User: The target is a Halobacterial output domain-containing protein from Pseudoalteromonas.

Target sequence: MEVRFEKTSIITLESLREPVLSEVSDALYALQAAPNIEALVSVLGDDVELVDDMHFNIAIKLNYQHVAACLKVELKNNEEVIVTLNSYD

Starting antibody Fv, numbered sequentially along each chain: VH: QVQLQQSGSEMARPGASVKLPCKASGDTFSVEAFHWVKQRHGHGPEWIGNIYPQVNLINYAEKFKNKVTLTVDRSSRTVYMHLSRLTSEDSAVYYCTRRSELTNSNYWGQGTSLTVSS VL: DILMTQTPLSLPVSLGDQASISCRSSQNLLDSDGNTYLEWYLQRPGQSPKLLIYKVSNRYSGVPDRFSGSGSGTDFTLKISRVEAEDLGIYYCFQDYDIPYTFGGGTKLEIK

Advisor: Every structure and binding outcome here comes from prediction rather than measurement.

User: Light Y101, in CDR-L3, only grazes target K7. Is the Y101->Q mutant predicted to bind worse than the starting design?

Advisor: No, they're comparable. Glutamine makes no lasting contact, so the ring probably contributes little. The starting design stays.

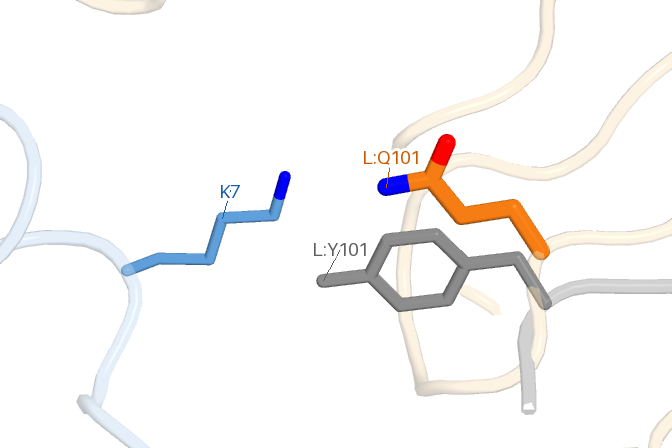
Light Y101->Q near target K7, with the old side chain gray, the new one orange and the target blue. The close-ups each come from a single predicted structure, whose polar contacts are dashed; the discussion ignores those that don't recur across predictions.

User: In CDR-H2, heavy V55 rests against target L13, S25 and L28, and heavy L57 against V3 and F5. Would V55->Y with L57->Y improve predicted binding?

Advisor: Yes, an improvement, and this becomes the best design so far. Y55 keeps valine's contacts, reaches L21 and hydrogen-bonds to the L13 backbone, with a backbone bond to Q32 as well. Y57 lies along V3, R4 and F5 and hydrogen-bonds to the F5 backbone. Tyrosine seems to suit hydrophobic patches with exposed backbone, though this mutant can't divide the credit.

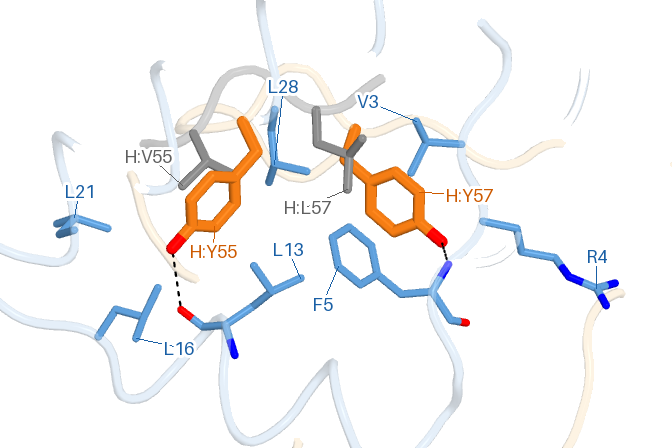
Heavy V55->Y and L57->Y with target V3, F5, L13, L21 and L28.

User: Heavy L102, in CDR-H3, touches target E14 and S15 and makes a backbone hydrogen bond to E14. Does L102->F strengthen or weaken the modelled complex?

Advisor: It strengthens it, so F102 is carried forward. The ring keeps those contacts and adds I11, plausibly burying more of the helix's hydrophobic surface. Heavy Y52 also gains a hydrogen bond to E14.

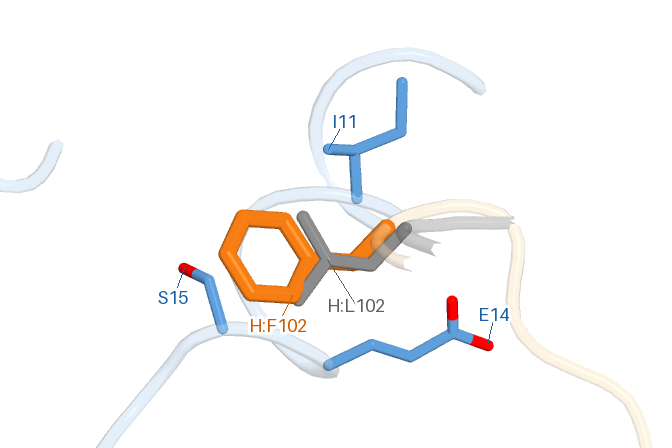
Heavy L102->F with target I11, E14 and S15.

User: Light I99, in CDR-L3, leans on target R4. I'm deciding whether to order I99->W. Should I expect better or worse binding than the best design so far?

Advisor: Neither, it's predicted to be about the same, so I99 stays. Tryptophan reaches I10 and makes a backbone hydrogen bond to R4, but heavy Y57 trades its bond to F5 for one to V3 and loses R4. Gains and losses may cancel.

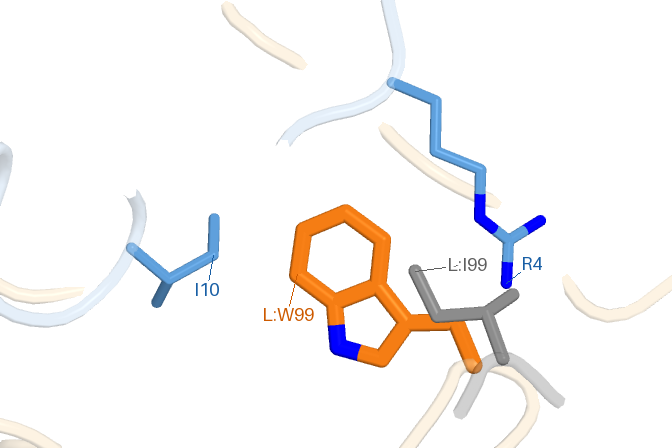
Light I99->W with target R4 and I10.

User: Is light I99->D, replacing that same neighbor of target R4, harmful or helpful?

Advisor: Roughly neutral in the predictions, and it isn't kept. Aspartate could pair with arginine, but here it settles on no target residue. With such different side chains tolerated, this position seems to matter little.

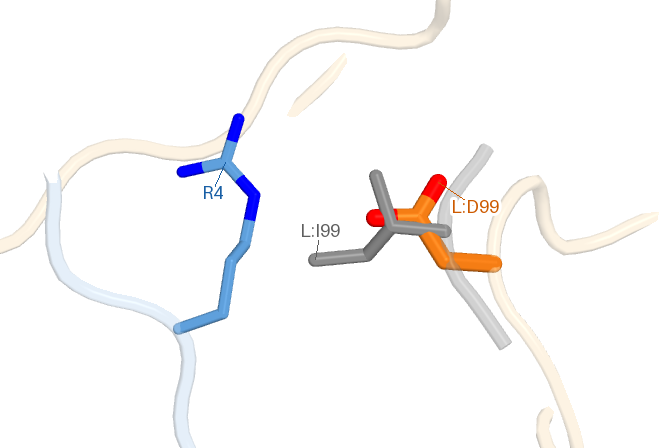
Light I99->D near target R4.

User: Heavy Y55 touches target L13, L21, S25 and L28, with hydrogen bonds involving backbone at L13 and Q32. Can you tell me whether Y55->V damages the interface?

Advisor: Yes, predicted binding suffers, so Y55 stays. Valine still meets L13, S25 and L28, but loses L21 and both bonds. This reversion shows that Y55 contributes in its own right, probably through its reach and hydroxyl.

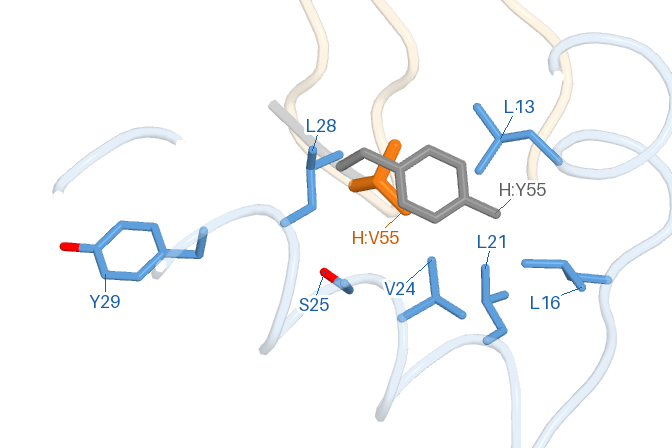
Heavy Y55->V with target L13, L21, S25 and L28.

User: Heavy N56 sits against target Y29. Is N56->I worse at binding than the best design so far?

Advisor: No, the predictions are comparable, and N56 remains. Isoleucine gives up Y29 and makes a backbone hydrogen bond to Q32, so the asparagine side chain looks dispensable.

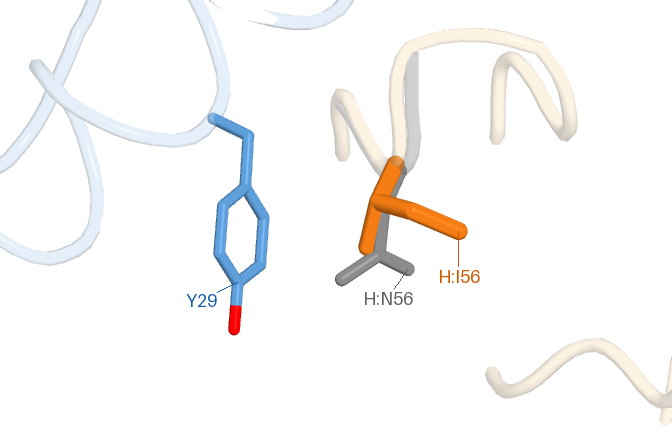
Heavy N56->I beside target Y29.

User: Heavy N56 touches target Y29, while heavy Y57 covers V3, R4 and F5 and bonds to the F5 backbone. Would switching to N56->E with Y57->K improve the design?

Advisor: No, it's a large predicted setback and is discarded. The mutant can't be placed reliably on the target, so its contacts are unknown. Losing the ring and bringing charges to a largely hydrophobic patch may be the cause, but neither mutation is isolated.

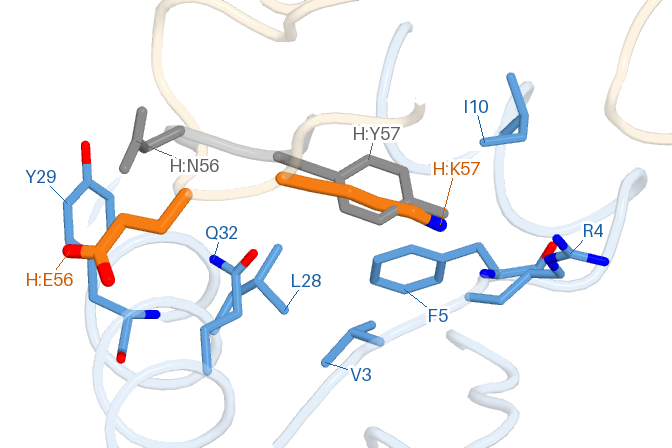
Heavy N56->E and Y57->K, overlaid on the earlier design's pose, with target V3, R4, F5 and Y29.

User: Light Y37, in CDR-L1, lies against target K7. Does Y37->R strengthen or weaken the complex?

Advisor: It's predicted to do neither, so Y37 stays. Arginine puts a positive charge near K7, while light Y101 gains a hydrogen bond to that lysine, which may offset any repulsion.

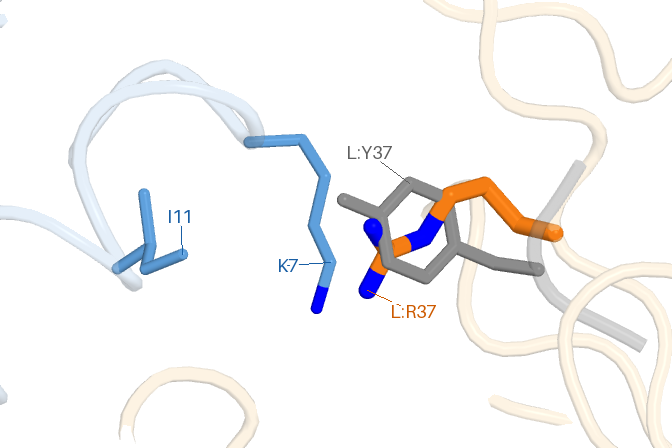
Light Y37->R with target K7 and I11.

User: Back to heavy Y55, which spans target L13, L21, S25 and L28. If I order Y55->G, should I expect better or worse binding?

Advisor: Far worse in the predictions, so tyrosine stays. Only the backbone bond to Q32 survives at this position, and neighboring heavy N56 loses Y29. The order of tyrosine, valine, then glycine suggests that filling this leucine-lined patch matters. Glycine may also loosen the loop.

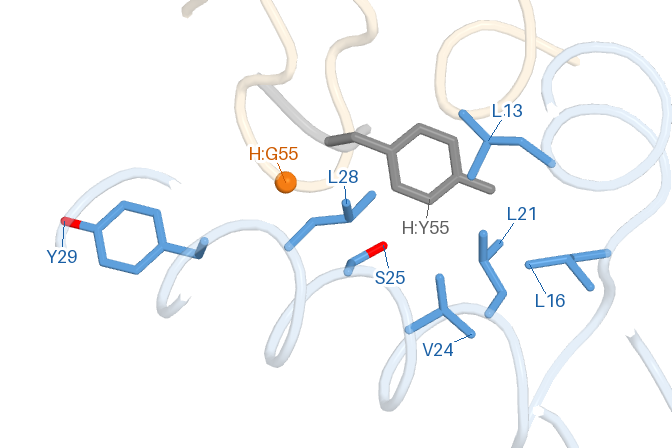
Heavy Y55->G with target L13, L21, S25 and L28.

User: Heavy N56 contacts target Y29, and heavy S100, in CDR-H3, hydrogen-bonds to E14. Is N56->V with S100->Y harmful or helpful?

Advisor: Harmful to the modelled complex, and neither is kept. V56 just brushes Q32. Y100 rests on E14 and hydrogen-bonds to its backbone and to R17, but heavy F102 loses I11 and heavy V31 loses L21. Since position 56 tolerates isoleucine, bulk at 100 is the likelier cause, though it isn't tested alone.

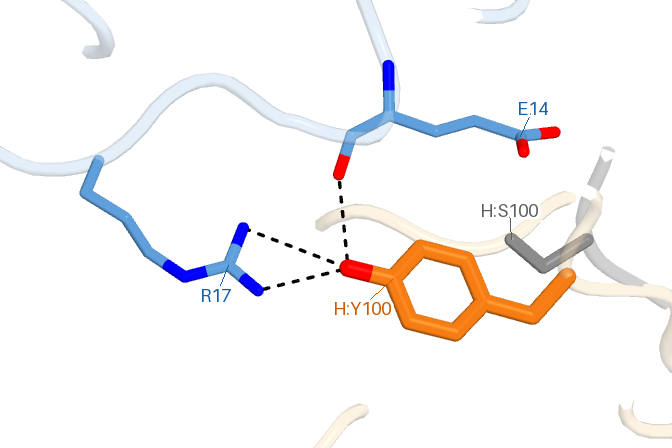
Heavy S100->Y with target E14 and R17.

User: Light D98, in CDR-L3, forms a salt bridge with target R4 in the starting design but has no persistent partner in the best design so far. Does D98->A damage the interface?

Advisor: No, predicted binding holds, and D98 stays. Alanine has no partner either, so that early salt bridge appears unnecessary here.

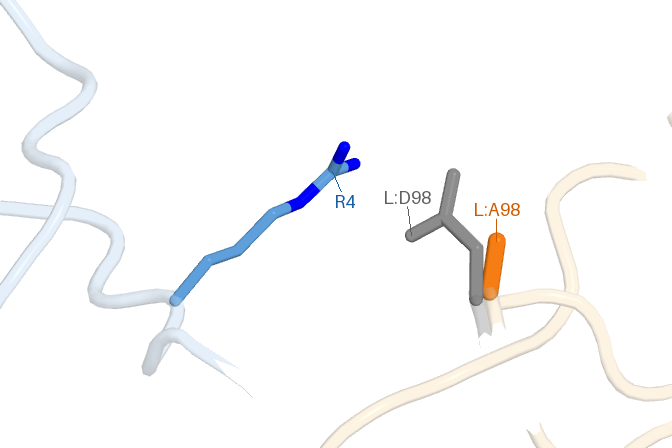
Light D98->A near target R4.

User: Heavy Q54 touches target L21 and makes a backbone hydrogen bond to S25, and heavy S100 bonds to E14. Is the mutant with Q54->D and S100->N worse at binding?

Advisor: Yes, it's predicted to be worse and is dropped. D54 keeps both contacts, while N100 bonds to the E14 backbone. Heavy F102 loses its backbone bond to E14, and heavy Y55 its bond to Q32. A charge beside L21 or a larger residue at 100 could be responsible, and this mutant can't separate them.

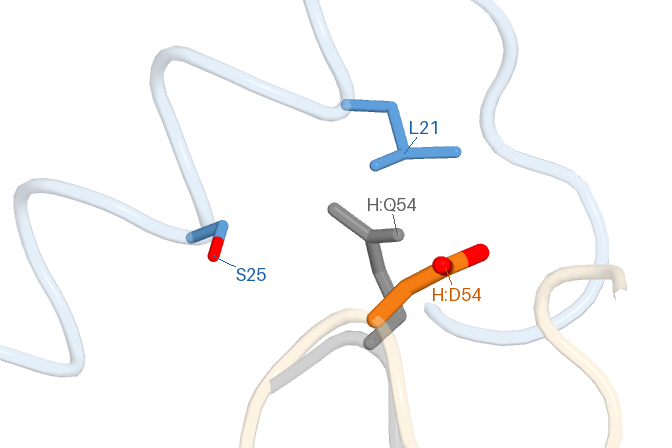
Heavy Q54->D with target L21 and S25.

User: Heavy Y52, in CDR-H2, contacts target I10 and E14 and hydrogen-bonds to E14. Would Y52->V improve on the best design so far?

Advisor: No, a predicted setback, so Y52 stays. Valine seems too short to reach the target. Heavy V31 also loses E14 and L21, and heavy Y55 loses L21, suggesting that the ring helps seat its neighbors.

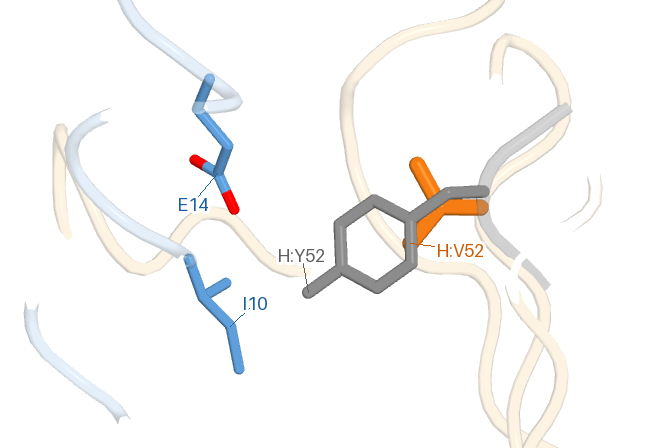
Heavy Y52->V with target I10 and E14.

User: Light D31, in CDR-L1, sits against target K7. Does D31->K strengthen or weaken the complex?

Advisor: It strengthens the modelled complex, giving a new best design so far. Lysine still touches K7, and heavy E101 gains I10 and I11, though heavy F102 loses its backbone bond to E14. The contacts don't clearly explain the gain. D31 lies near target E6 in the starting design, so relief of acid-to-acid repulsion is one possibility.

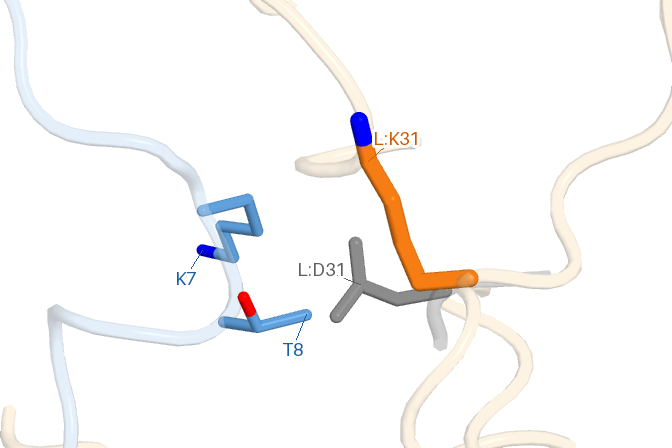
Light D31->K with target K7 and T8.

User: Heavy Y57 lies along target V3, R4 and F5 and bonds to the F5 backbone. Would Y57->F be a better or worse binder to order?

Advisor: Worse; predicted binding drops, so Y57 stays. Phenylalanine touches the same residues but loses the hydrogen bond. Only the hydroxyl differs, so it likely anchors the ring to this strand.

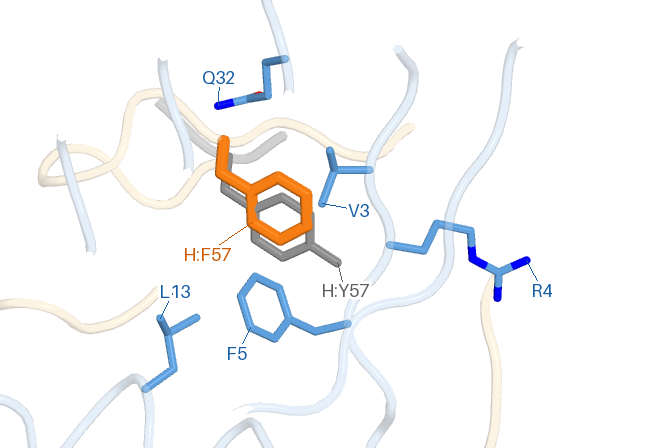
Heavy Y57->F with target V3, R4 and F5.

User: Heavy A33, in CDR-H1, makes only glancing contact with target E14. Is A33->S harmful or helpful?

Advisor: Neither, by prediction, and A33 stays. Serine also only skims E14, so its hydroxyl apparently finds little to do.

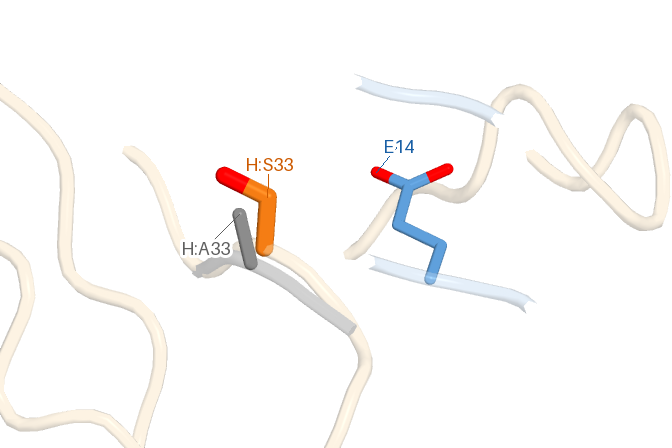
Heavy A33->S near target E14.

User: Which design comes out best, and what does this target want?

Advisor: The best carries heavy V55->Y, L57->Y and L102->F with light D31->K. It has a confidently modelled interface and is predicted to bind far better than the starting design.

Final sequence: VH: QVQLQQSGSEMARPGASVKLPCKASGDTFSVEAFHWVKQRHGHGPEWIGNIYPQYNYINYAEKFKNKVTLTVDRSSRTVYMHLSRLTSEDSAVYYCTRRSEFTNSNYWGQGTSLTVSS VL: DILMTQTPLSLPVSLGDQASISCRSSQNLLKSDGNTYLEWYLQRPGQSPKLLIYKVSNRYSGVPDRFSGSGSGTDFTLKISRVEAEDLGIYYCFQDYDIPYTFGGGTKLEIK

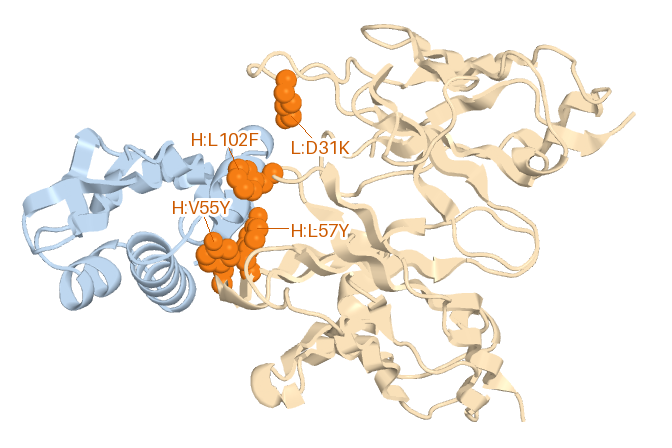
The final complex, with the target pale blue, the binder pale orange and side chains that differ from the start as orange spheres.

The predictions favor aromatic side chains on the heavy chain: Y55 filling the patch of target L13, L21 and L28, Y57 with its hydroxyl on the F5 backbone, Y52 beside L13 and E14, and F102 against I11, E14 and S15. Heavy S100 hydrogen-bonds to target E14, while heavy E101 and light D96 form salt bridges with K7, although none of these is tested alone. Light 31 favors lysine over aspartate, and heavy 33 and 56 and light 37, 98, 99 and 101 tolerate the single mutations tried.

The predictions argue against shrinking heavy 52 or 55 and against removing the hydroxyl at heavy 57. Less certainly, since the evidence comes from paired mutations, they discourage charges at heavy 54, 56 and 57 and anything larger than serine at heavy 100.